# Side chains at the interface of a PCu(A)C minibinder

The target is the copper chaperone PCu(A)C from Sphingomonadales: MNRSIWPALALALAALGPTGCSGGADETTAPSDPAAPEGISVTDGRMSLPPVAGNPAAVYFTITNAGTKDMFIRSAFVDGAGTATLHMMATWDRKADMQEITQQPVRAGETVKFAPGGLHVMVSDLDPSLVAGGTTEVTLTFAGGDKVSFPVEILAAGDAR

The starting design is a minibinder of 71 residues: SPTPADLDRFLRRFDRERLERYLEEVPESIFRLFYKQLKRHLDGKDRRGEITEEEREILRQLERKYREYFG

In silico complex, binder last:
Amino acid sequence: MNRSIWPALALALAALGPTGCSGGADETTAPSDPAAPEGISVTDGRMSLPPVAGNPAAVYFTITNAGTKDMFIRSAFVDGAGTATLHMMATWDRKADMQEITQQPVRAGETVKFAPGGLHVMVSDLDPSLVAGGTTEVTLTFAGGDKVSFPVEILAAGDAR
Amino acid sequence: SPTPADLDRFLRRFDRERLERYLEEVPESIFRLFYKQLKRHLDGKDRRGEITEEEREILRQLERKYREYFG
């Protein structure tokens, strides 16, 4: 009586076959944290340091909303700073009128620039670690609580493009 | 807020070309603060007879920019 002991044992390693099943899809849905709202992207982030220690810095960037919902920036946070506030220059009666603003719209399909002569984030109480040539992170919070974070290049006064 | 020592450090390290580039990029809200601080400091130095001609020129440069935005 020859008992084939064969059975099956090699088959447990058919798991190799399923291992080969990774062939088509590279798995791997890496789960990602959906921190940013759909369609929101930020580019050209930079921070202009003040020429005098203890004065505010300015943050500039370009934000695009390629999504379908209007978004409203409510607040900003800068890593290594105490406060950050949104500001705009407006012209009223041919004079500059600077105001802290409570919300900045970024409407569906819109690109908004924070740039010299317009919108900026005023940043106060800078940690001494924030030096020209370095980087830090900015987080914007939208109405409704969604957030986006992006890096900014730290620039000496007079070097912001 | 800058201290008097911070303001004097700026004044000692001042480069007119760099200051002009900064004045072209600085937000008006931040410039207003910077101007008022330096004016107060330099007016104090002037009363004490301690202001230099270069410091006067810096103040005149800032006053021209201030009038451009707020005058």

The site spans three parts of the target. One loop presents P51, V52, N55 and P56. A group of strands offers the methionines M89, M98 and M122 alongside the histidines H87 and H120. A second loop, A156 to A160, supplies backbone groups and the acidic D159.

Each variant is made from the best design so far and compared with it. All structures and changes in binding here are predicted, not measured.

## Helix 3 across the loop and strands

Binder L33 rests against target P56. What is the predicted verdict on L33Y?

Unfavorable: modelled binding is weaker. The tyrosine keeps target P56 and also reaches M122, so the contacts do not explain the decline. Touching more of the target is no guarantee of a better design.

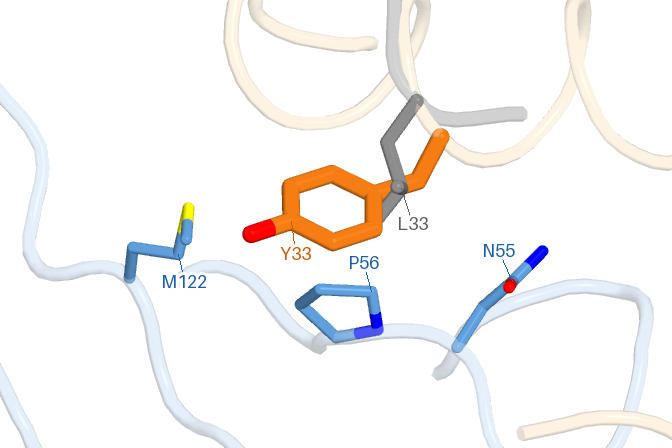
L33Y near target N55, P56 and M122, with the old side chain in gray, the new one in orange and target residues in blue. The close-ups each come from a single predicted structure, whose polar contacts are dashed; the text follows the consensus of the predictions, so the two can differ.

Binder F34 lies against target P51 and V52. Is the F34D variant better, worse or a tie?

The prediction is a tie. The aspartate stays against target P51 and hydrogen-bonds to N55, while binder L38 picks up target V52 and several other contacts shift. These gains may offset the loss of the ring. The substitution is not carried forward here.

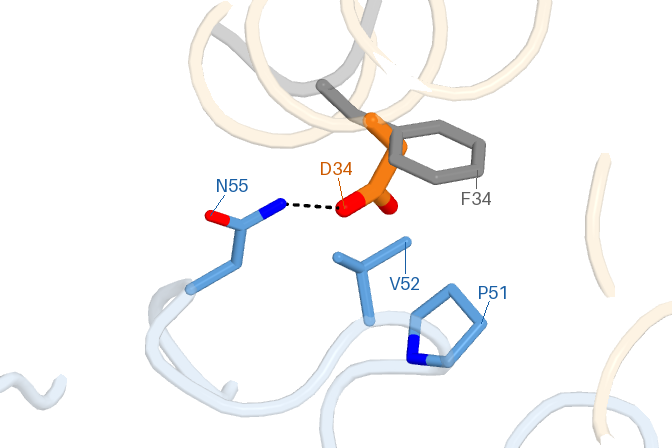
F34D beside target P51, V52 and N55.

Binder S29 touches target M98 and hydrogen-bonds to H120. Should we expect S29F to boost binding?

No, expect no change. Phenylalanine gives up both contacts and settles against target M122, apparently an even trade.

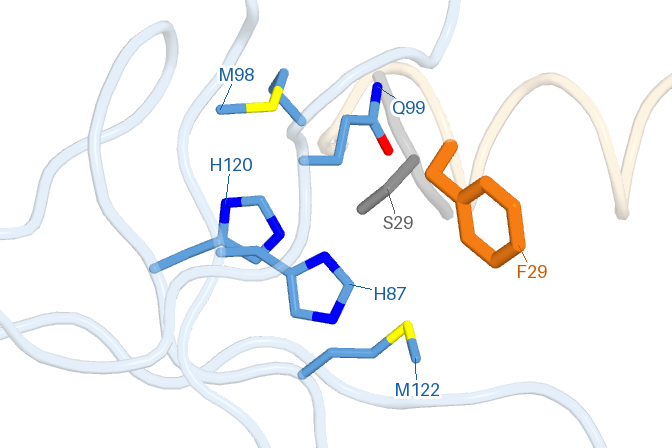
S29F among target H87, M98, H120 and M122.

Binder E28 sits against target M89 and M98. What does E28L do to binding?

It strengthens predicted binding, and this variant becomes the best design so far. Leucine meets the same methionines. Their side chains are largely nonpolar, so they probably suit a hydrocarbon better than a carboxylate, which is costly to shield from water.

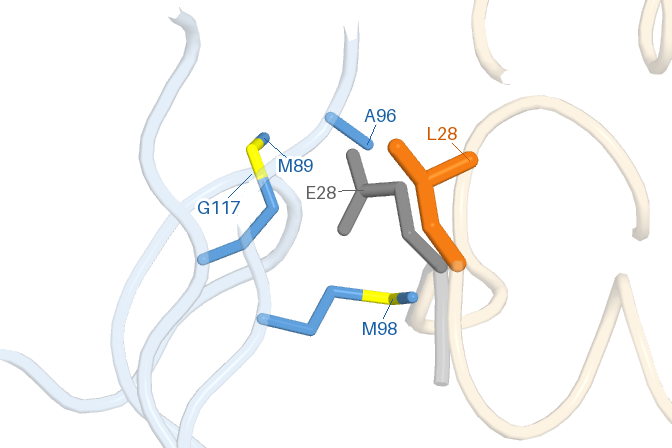
E28L beside target M89, A96 and M98.

## The two ends of the binder

Binder S1 only grazes target G54. What does S1H do to affinity?

Nothing meaningful; computed affinity holds steady, and serine stays. The histidine forms a backbone-to-backbone hydrogen bond with target G54, but a bond at a presumably mobile chain end may be worth little.

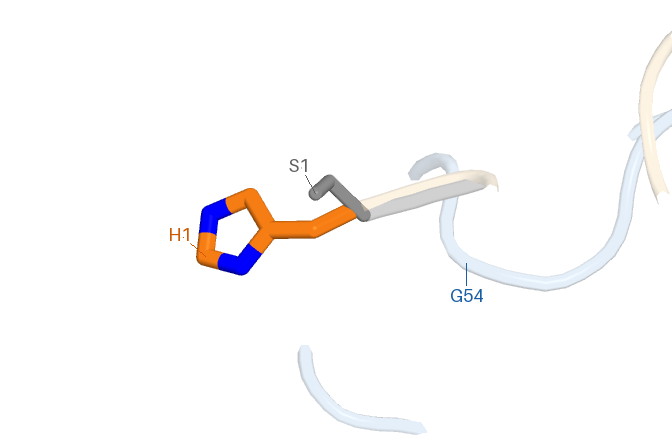
S1H next to target G54.

Binder P2 nestles against target V52, G54 and N55. Would P2N strengthen the binder's grip?

No, the modelled grip weakens. Asparagine keeps target V52 and hydrogen-bonds to N55, but loses G54. Proline restricts the backbone and offers a compact nonpolar surface, and the new bond may not repay their loss.

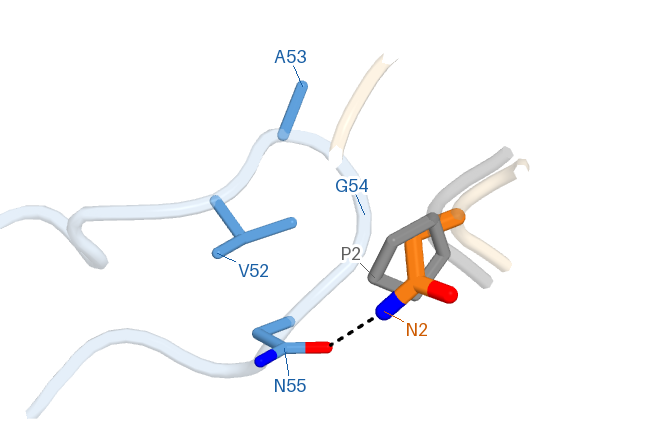
P2N along target V52, A53, G54 and N55.

In helix 4, binder R67 makes only glancing contact with target K95. What is the verdict on R67Y?

Indifferent: no real change is predicted. Tyrosine is just as marginal to that lysine, which suggests that this position is too peripheral to matter much.

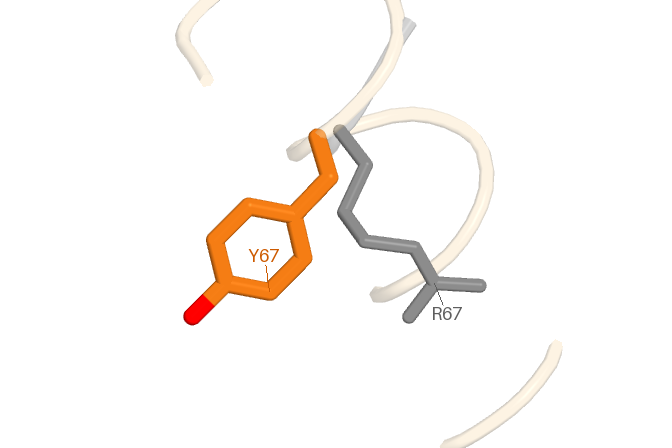
R67Y, with no target residue close enough to be drawn.

## Helix 2 and the loop around target D159

Binder R18 hydrogen-bonds to the backbone of target A157 and forms a salt bridge with D159, while binder Y22 leans on target P51 and A157. Is a variant with both R18N and Y22L better, worse or a tie?

Far worse, by prediction. Binder N18 has no lasting contact with the target, and L22 retains only target P51. The salt bridge from binder R21 to target D159 also goes. The shorter side chains probably fail to reach this loop, though this variant cannot divide the blame between them.

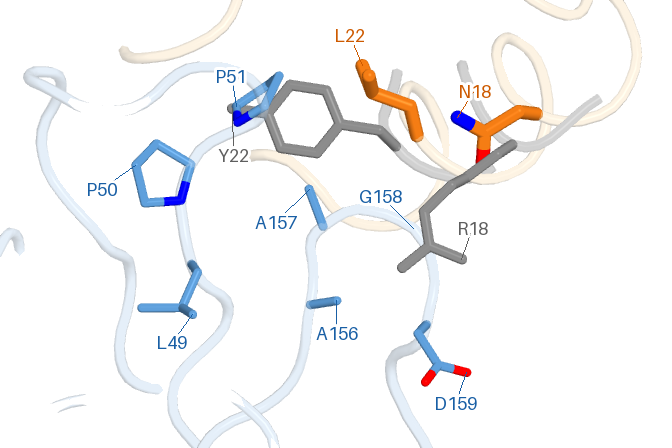
R18N and Y22L near target P51, A157, G158 and D159.

Now take binder Y22 alone, still against target P51 and A157. Should we expect a boost from Y22F?

No, expect a decline. Phenylalanine keeps both partners, so the contacts offer no clear explanation. Only the hydroxyl is missing, which suggests that it helps in some way, perhaps by suiting the polar backbone nearby.

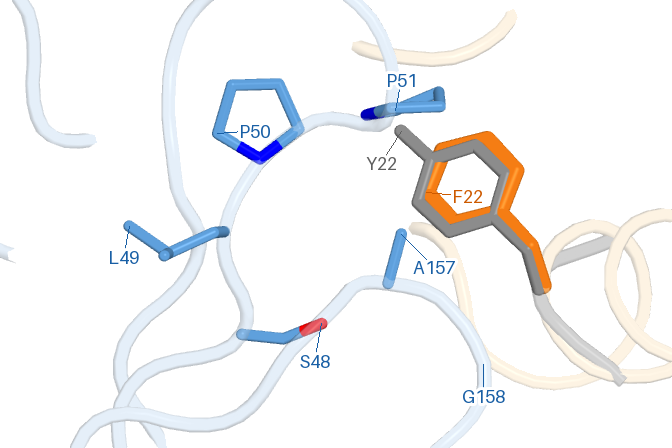
Y22F among target S48, P51, A157 and G158.

## The surface around target P51 and P56

Binder I30, in helix 3, fits against target P56 and M122. What does I30T do to binding?

It greatly weakens predicted binding. Threonine hardly reaches either partner. It branches at the same carbon as isoleucine but is smaller and polar, so it probably leaves a nonpolar space underfilled.

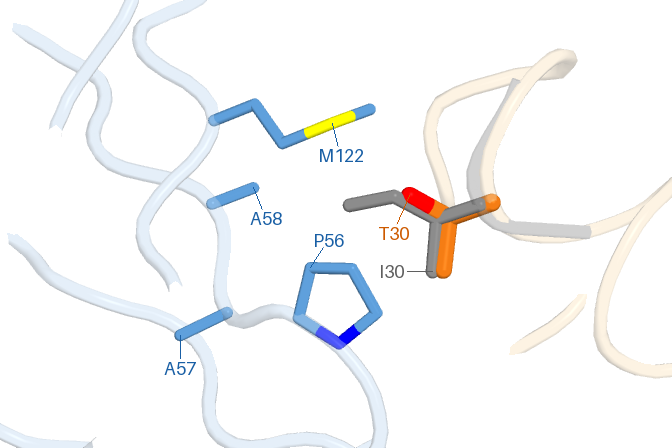
I30T facing target P56, A57, A58 and M122.

Binder P2 contacts target V52, G54 and N55, and binder I30 contacts target P56 and M122. What do P2S and I30F together do to affinity?

They lower the computed affinity. Serine hydrogen-bonds to target N55 and the backbone of A53. Phenylalanine adds target A57, A58 and M98, but binder P27 changes partners and binder L28 loses target M89. The ring may displace its neighbors, the missing proline may hurt, or both.

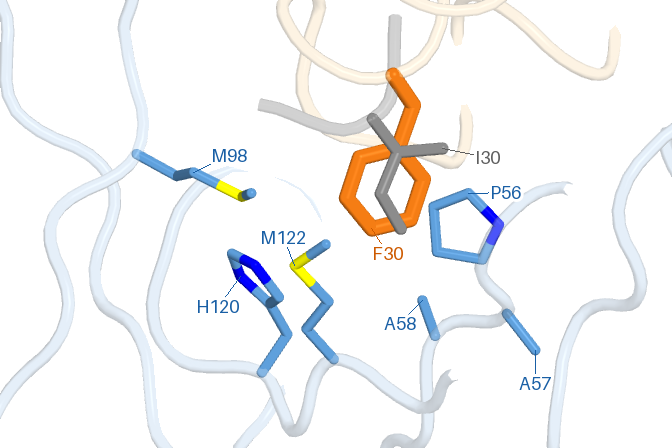
I30F among target P56, A57, A58, M98, H120 and M122.

In helix 1, binder F10 covers target P51 and V52. Would F10A strengthen the grip?

Yes, predicted binding is stronger, and F10A joins E28L in the best design so far. Alanine still touches target P51. Binder L33 gains target N55, while binder P2 lets go of target G54 and N55. The contacts alone do not explain the gain, but a smaller side chain may let the helices settle more comfortably around this loop.

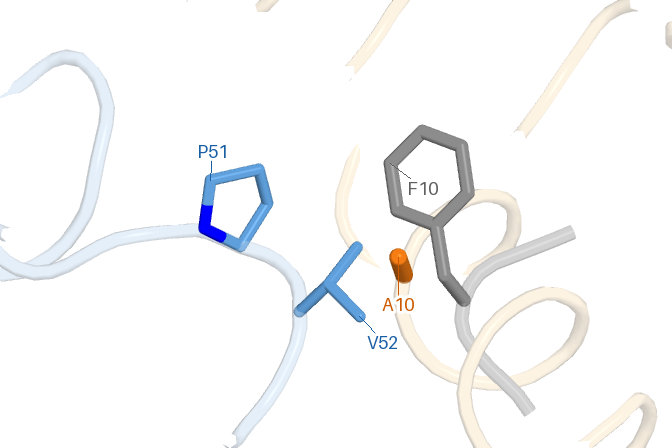
F10A beside target P51 and V52.

## Helices 2 and 3 across the site

In the best design so far, binder S29 touches only target M98. What is the verdict on S29L?

Indifferent: modelled binding is about the same, so serine stays. Leucine keeps target M98 and adds M122. As with phenylalanine, extra nonpolar bulk here seems to buy little.

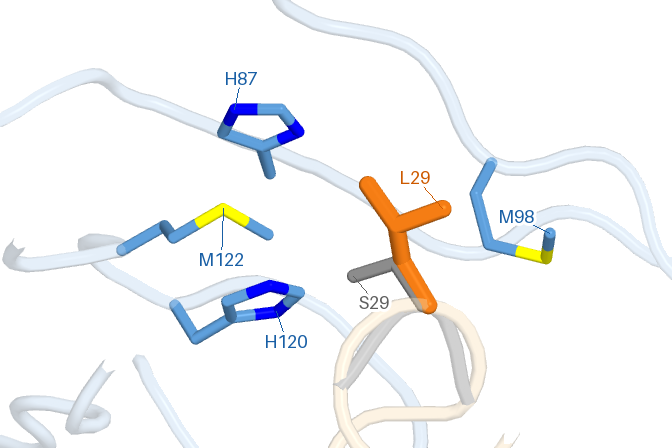
S29L among target H87, M98, H120 and M122.

Binder R18 holds the backbone of target A157 and pairs with the charge of D159. Is R18K better, worse or a tie?

A predicted tie, and arginine stays. Lysine loses both interactions and merely brushes target G158, while binder Y22 and F70 gain contacts with target G158 and A96, respectively. Those gains may compensate, or the arginine's bonds may be worth little in competition with water.

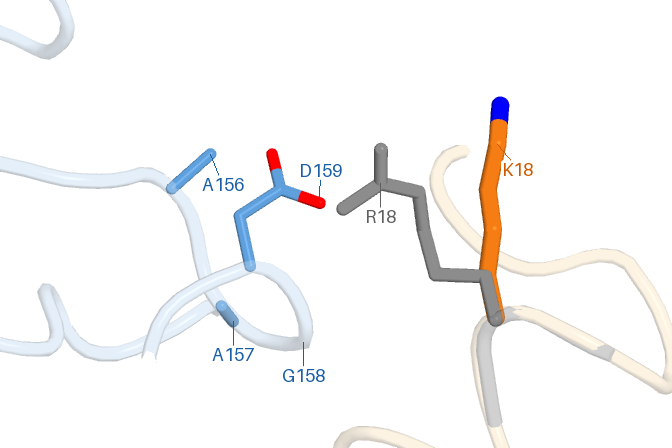
R18K along target A156, A157, G158 and D159.

Binder Y22 still rests on target P51 and A157. Should we expect Y22R to boost binding?

No, expect a steep decline. Arginine only skims target A157 and G158. Target P51 loses contact with this position and with binder A10 and F14, although binder V26 now reaches it. A flexible, charged side chain seems a poor replacement for a ring against proline.

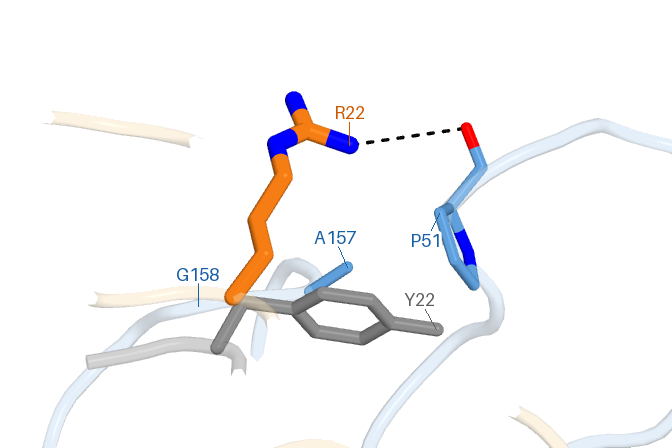
Y22R near target P51, A157 and G158.

Return to binder I30, seated against target P56 and M122. What does I30F do to binding without P2S?

It greatly weakens predicted binding. The ring again adds target A57, A58 and M98, while binder P27 loses target A58, binder L28 loses target M89 and binder A10 loses target P51. Phenylalanine is therefore unfavorable on its own in this background, probably because it crowds its neighbors out of place.

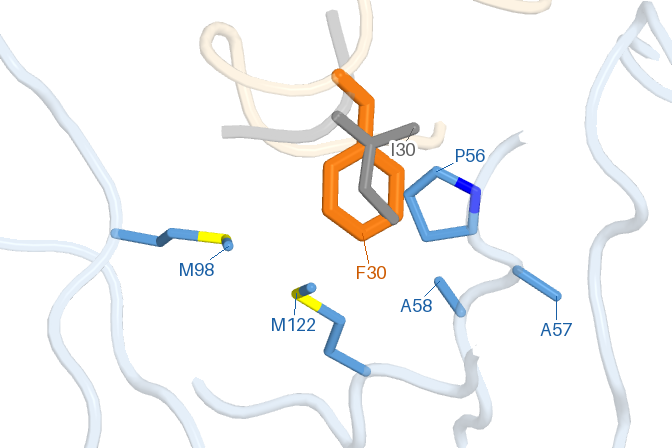
I30F facing target P56, A57, A58, M98 and M122.

Binder S29 touches target M98, and binder F34 lies against target P51 and V52. What do S29E and F34D together do to affinity?

They raise the predicted affinity, and both are kept. Glutamate hydrogen-bonds to target H87 and H120 and lies against M122. Aspartate keeps target P51 and hydrogen-bonds to N55, and several helix 2 contacts rearrange. A carboxylate reaching both histidines is a plausible source of the gain, given that F34D alone gives a tie. However, that tie comes from the starting design, and S29E is never tested alone, so the credit belongs to the pair.

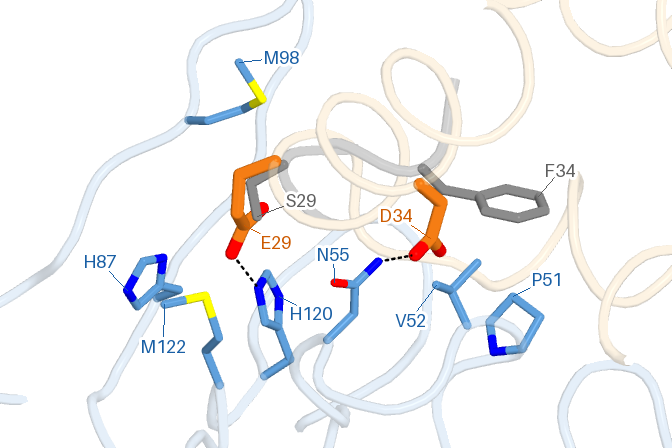
S29E and F34D with target P51, V52, N55, H87, H120 and M122.

## The whole interface

The best design overall carries F10A, E28L, S29E and F34D, and is predicted to bind far better than the start, with a confidently modelled interface.

Its sequence is: SPTPADLDRALRRFDRERLERYLEEVPLEIFRLDYKQLKRHLDGKDRRGEITEEEREILRQLERKYREYFG

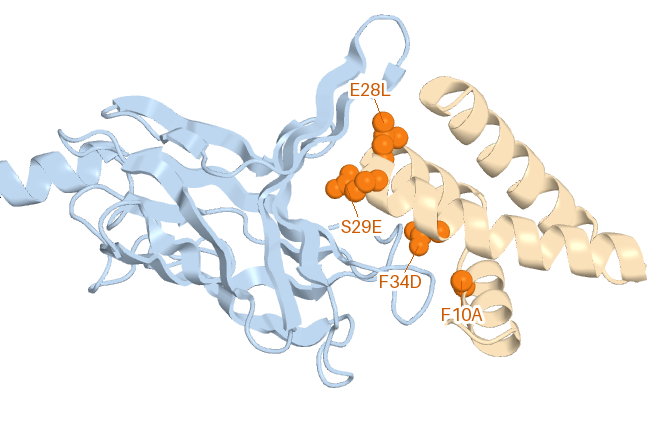
The whole final complex, with the target in pale blue, the binder in pale orange and side chains that differ from the start as orange spheres.

So what does this target want from a binder? The predictions favor nonpolar contacts of well-matched size. Binder positions 22 and 30 appear to carry the interface, with tyrosine against target P51 and isoleucine against target P56 and M122. Every variant that replaces either fares worse. Leucine is favored over glutamate at binder position 28, facing target M89 and M98. Beside target P51 and V52, the models prefer a small alanine at binder position 10 and proline at position 2.

Polar side chains are favored where they find partners. Glutamate at binder position 29 meets target H87 and H120, and aspartate at binder position 34 meets target N55, a combination predicted to help. Binder positions 1 and 67 tolerate the substitutions tried, and position 18 accepts lysine for arginine.

The predictions argue against a smaller polar residue or a bulky ring at binder position 30, the loss of either ring or hydroxyl at 22, tyrosine at 33 and asparagine at 2. They also caution against judging a side chain by how much it touches, since several that reach more of the target leave modelled binding unchanged or weaker.